# Nanobody mutations against a Rhizobiaceae response regulatory domain

How can a binder cover hydrophobic side chains that lie among carboxylates? Burying the former is favorable, but stripping water from the latter is costly unless they receive polar partners. A largely helical site on a response regulatory domain-containing protein from Rhizobiaceae poses this problem.

Target sequence: MPETKTILVLEDDGLLAMDMEDFLLDEGYAVLGPFSTITRALEALGKAAVDFAIVDLNLNGLFSFPVIDALQERGIPLIVCSGYAELPEIKARLSGLPLLPKPWNAARLSSLIETVFINGTQAS

Starting nanobody: QLQLVESGGGLVQAGGSMRLSCAASRNIDIIRMGWHRQAPGKQRELVAKIGRRRTAYADSVKGRFTISRDNTKNTVYLQMNSLKVEDTAVYYCAAWDSRTGEYYWGQGTQVTVSS

All structures and effects here come from a structural model and, though plausible, remain untested by experiment. Numbering is sequential along each chain, without an antibody scheme. Each design is made from and compared with the best so far, called the working design.

## G34S, I50M and Y103G

With G34S, I50M and Y103G, the nanobody is predicted to bind more weakly. Y103 in CDR3 hydrogen-bonds to target D13 and packs against D13, L15 and L16, whereas binder G34 and I50 only graze the surface. The variant cannot be placed reliably. Losing the ring is a plausible cause, but the mutations are not separated.

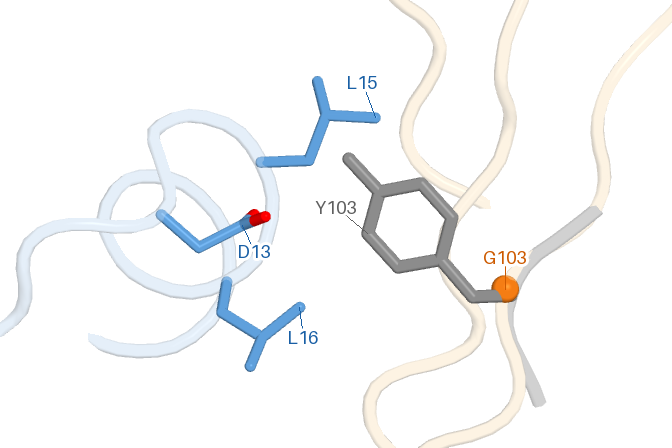
Y103G laid onto the earlier pose near target D13, L15 and L16, with the old side chain gray, the new residue orange and target residues blue. Throughout, dashed lines are the polar contacts of just the one model drawn; the discussion ignores those that don't recur across predictions.

## Y103Q

Predicted affinity decreases with Y103Q alone. Glutamine could in principle hydrogen-bond to target D13, yet no convincing complex emerges, suggesting that polarity alone cannot replace tyrosine here.

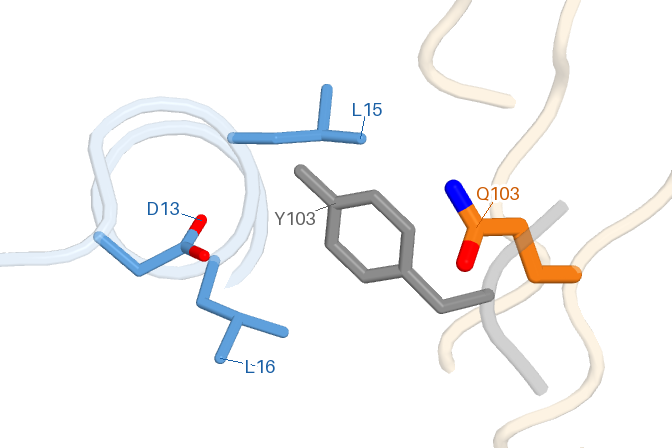
Y103Q beside target D13, L15 and L16.

## S98Y

The S98Y design is expected to be a weaker binder. S98 in CDR3 hydrogen-bonds to target D19 and, backbone to backbone, to A106. Tyrosine may be too bulky, although its position is uncertain.

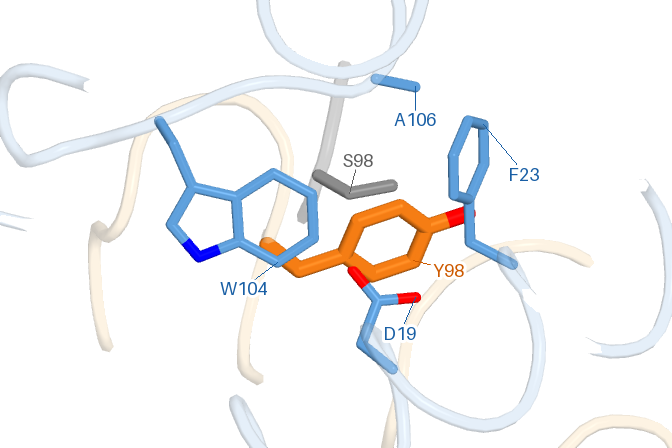
S98Y laid onto the earlier pose near target D19, F23, W104 and A106.

## R54N

R54N leaves predicted affinity about the same. This CDR2 position loses its salt bridge to target E21 and most of its contact with M18, so both appear dispensable in this setting. The mutation is not kept.

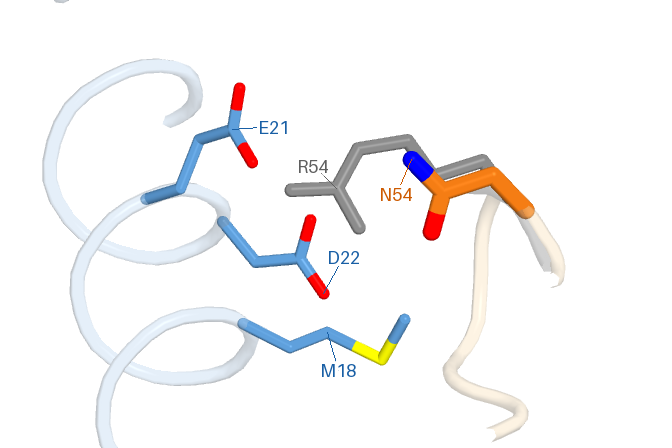
R54N beside target M18, E21 and D22.

## Y103I

The Y103I design is predicted to bind more weakly. Isoleucine might suit target L15 and L16 but offers D13 no hydrogen bond, and no dependable pose results. The starting nanobody remains the working design.

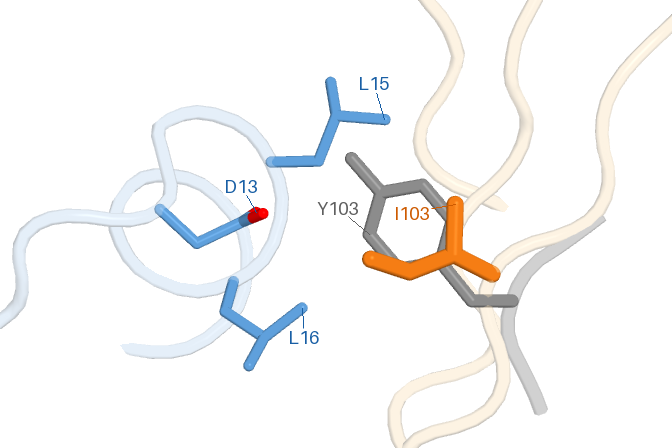
Y103I laid onto the earlier pose near target D13, L15 and L16.

## G101R

With G101R, predicted affinity increases greatly. Glycine in CDR3 merely brushes target P103, W104 and N105. Arginine forms a salt bridge to D19, lies against P103 and W104, and hydrogen-bonds to the W104 backbone. Its long chain and charged tip seem well matched to this mixed surface. Binder R53 also gains a salt bridge to target D22. This becomes the working design.

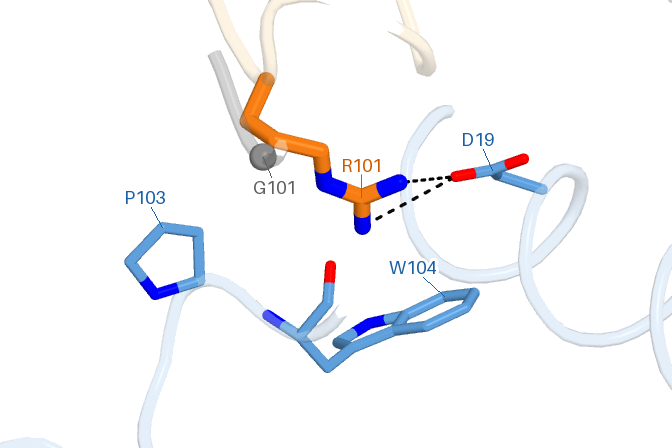
G101R beside target D19, P103 and W104.

## R53M, R54Y and A95V

Combining R53M, R54Y and A95V is expected to give a much weaker binder. The two arginines supply salt bridges to target E21, D22 and D26, while binder A95 hardly reaches target L15. Lost charge pairing is a reasonable explanation, but without a reliable pose or separate tests, no single mutation can be blamed.

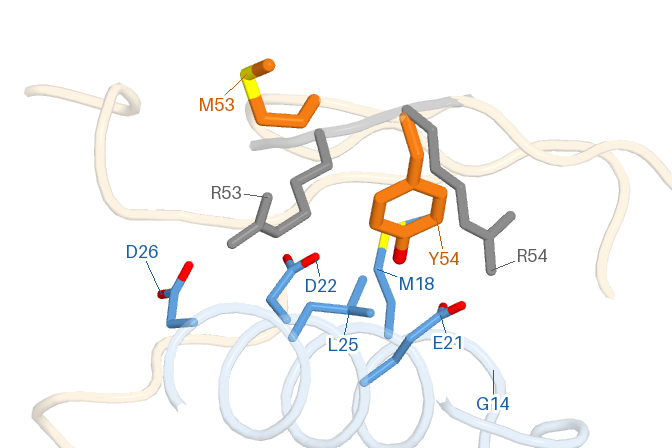
R54Y and R53M laid onto the earlier pose near target M18, E21, D22, L25 and D26.

## W96L

The W96L design is predicted to bind about as tightly as the working design. Leucine preserves this CDR3 position's packing against target L15, L16 and D19, but loses the hydrogen bond to D19. Binder S98 gains one to that aspartate, while other contacts shift in both directions. Tryptophan appears replaceable, but the working design is unchanged.

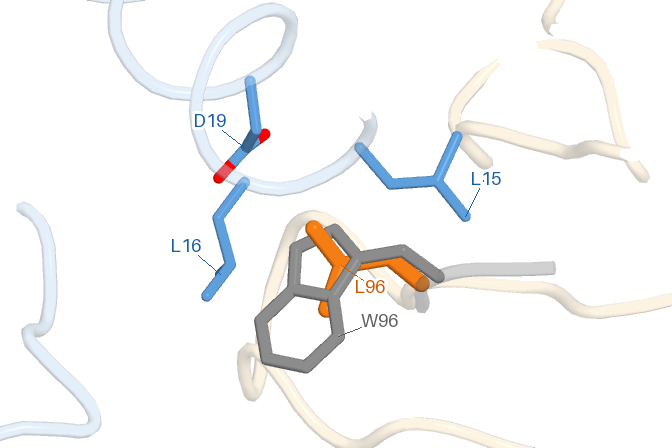
W96L beside target L15, L16 and D19.

## K49L

With K49L, the nanobody is predicted to bind more tightly. Lysine in CDR2 hydrogen-bonds to the backbone of target G14 and contacts G14 and M18. Leucine gives up that bond and adds packing against L15, probably suiting this nonpolar patch better than a charge does. Some packing is lost elsewhere, while binder R52 and R53 gain contacts with target D22. K49L is carried forward.

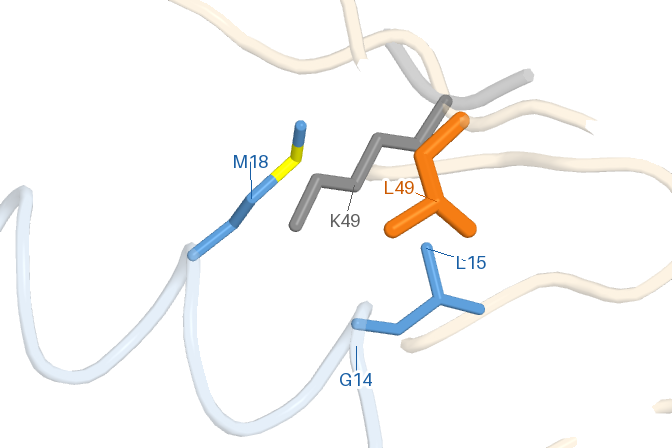
K49L beside target G14, L15 and M18.

## R54F

Predicted affinity decreases with R54F. The salt bridge to target E21 and contact with M18 give way to packing against E21 and L25. Since asparagine is tolerated here, the cost may come from covering a carboxylate with a nonpolar ring.

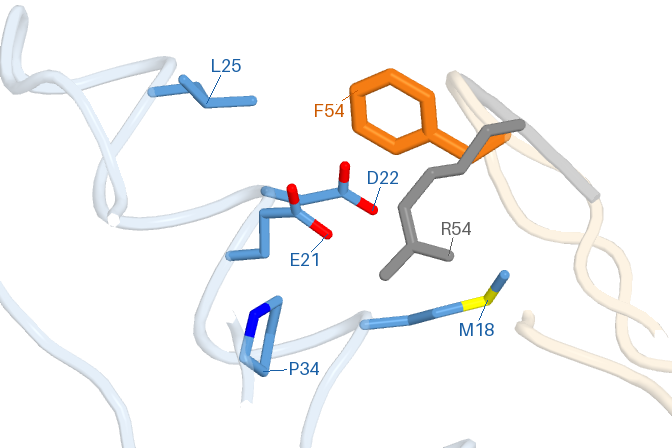
R54F beside target M18, E21, D22, L25 and P34.

## R54T, S98G and R101Y

The design carrying R54T, S98G and R101Y is predicted to bind far more weakly. It removes the arginines paired with target E21 and D19, along with a serine that now only skims D19. No trustworthy pose emerges, so the role of the lost charges remains an inference.

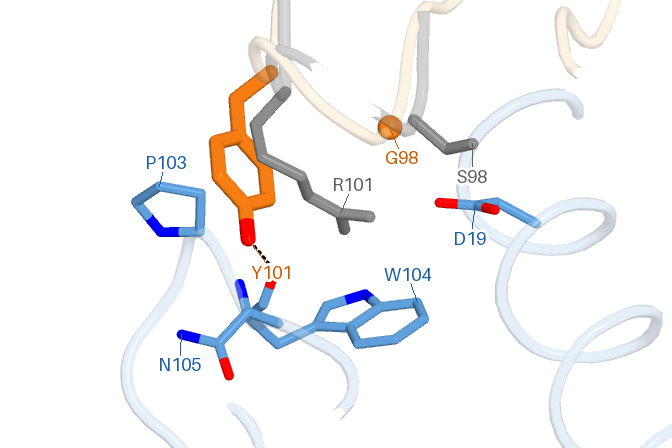
R101Y and S98G beside target D19, P103, W104 and N105.

## R54G, R101G and E102L

Together, R54G, R101G and E102L sharply decrease predicted affinity. The glycines forfeit the salt bridges to target E21 and D19, and binder position 102 has no lasting target contact before or after. Undoing G101R probably matters, though the other mutations may contribute.

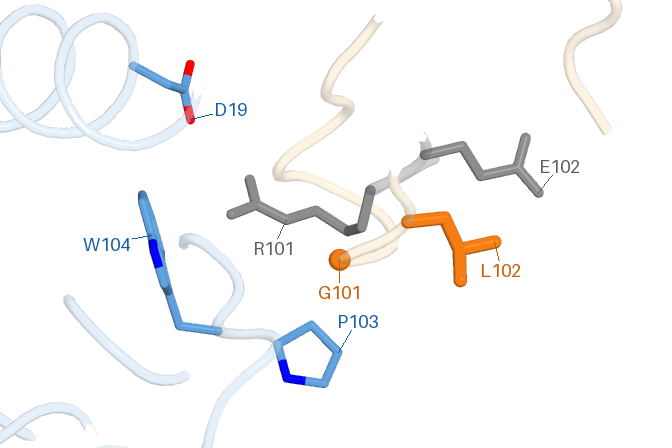
R101G and E102L with target D19, P103 and W104.

## R32Y, W96L and Y103T

The design with R32Y, W96L and Y103T is expected to be a stronger binder. In CDR1, tyrosine trades salt bridges to target D19 and D22 for a hydrogen bond to D22, and extends its packing to L15. Binder L96 still covers target L15, L16 and D19, while binder T103 retains only glancing contact with target D13 and L15.

Tyrosine at binder position 103 is thus dispensable in this setting, perhaps because binder Y32 and L49 now help cover target L15. The gain belongs to the combination, and all three mutations enter the working design.

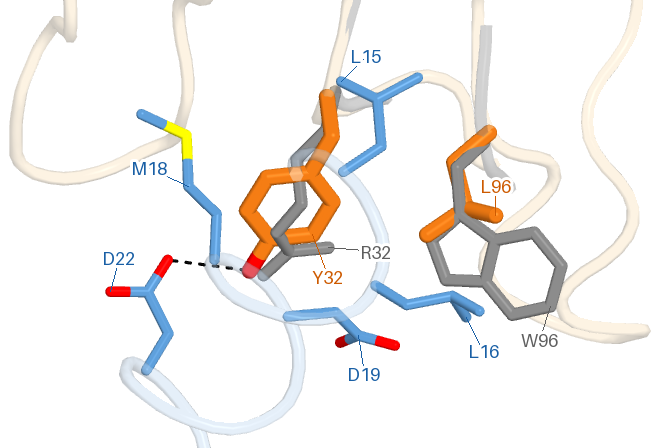
R32Y and W96L beside target L15, L16, M18, D19 and D22.

## R54L

The R54L design is predicted to bind more weakly. Leucine rests against target M18 and E21 but cannot form the salt bridge. As with phenylalanine, a nonpolar group seems a poor neighbor for this glutamate.

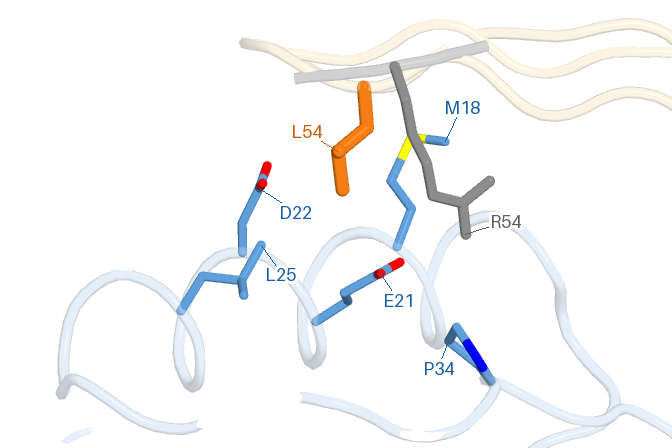
R54L beside target M18, E21, D22, L25 and P34.

## T55V

Predicted affinity is essentially unchanged by T55V. Both similarly sized side chains at this CDR2 position scarcely reach target M18, and threonine stays.

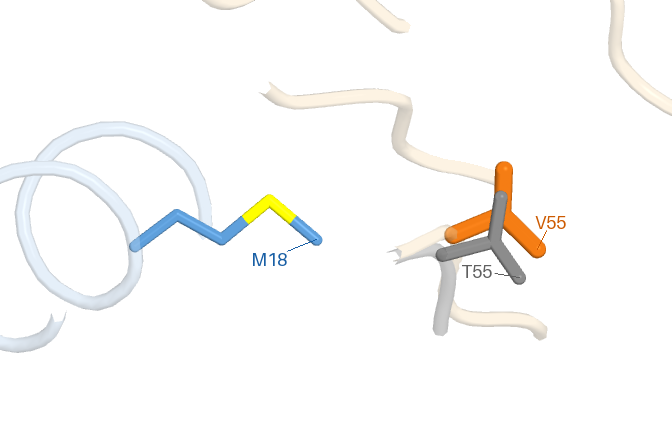
T55V beside target M18.

## R52G

R52G is expected to make a weaker binder. Arginine in CDR2 lies against target D22 and pairs with D26, whereas glycine makes no persistent contact. Binder R53 also loses its packing against target L25, and a new salt bridge from binder R54 to target D22 apparently fails to compensate.

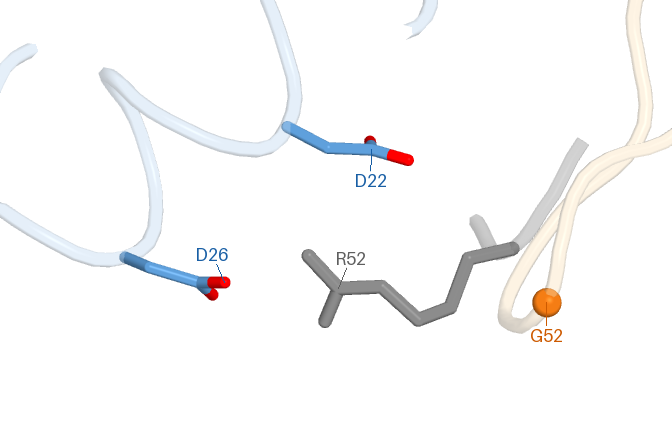
R52G beside target D22 and D26.

## The final design

The best design carries R32Y, K49L, W96L, G101R and Y103T. It is predicted to bind far more tightly than the start, with a confidently modelled interface.

Final sequence: QLQLVESGGGLVQAGGSMRLSCAASRNIDIIYMGWHRQAPGKQRELVALIGRRRTAYADSVKGRFTISRDNTKNTVYLQMNSLKVEDTAVYYCAALDSRTRETYWGQGTQVTVSS

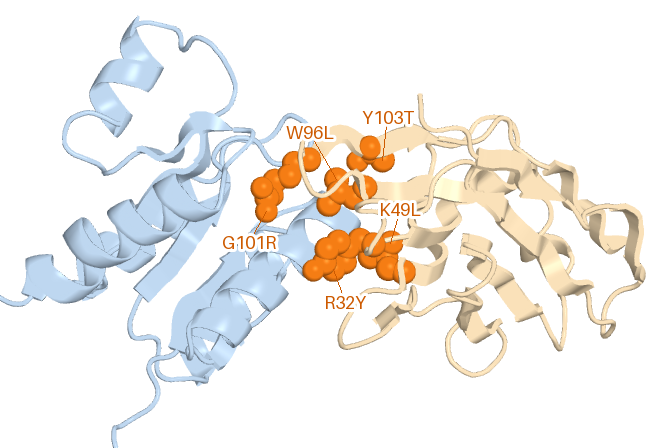
The final complex, with the target pale blue, the binder pale orange and side chains that differ from the start as orange spheres.

## What this target wants from a binder

The predictions favor nonpolar packing bordered by positive charge. Leucines at binder positions 49 and 96 cover target L15, L16 and M18, with tryptophan also acceptable at 96. Binder Y32, tested only in combination, joins that packing while hydrogen-bonding to target D22.

Arginine at binder position 101 gives the largest predicted gain from a single mutation, reaching both target D19 and W104. Binder R52, R53 and R54 pair with the acidic stretch of target E21, D22 and D26, and framework D59 pairs with target R40.

The predictions disfavor removing binder R52, stripping several arginines together, placing large nonpolar residues at 54 or putting tyrosine at 98. Position 103 depends on context: tyrosine beats the single replacements tried in the starting design, but threonine is accommodated in the remodelled interface.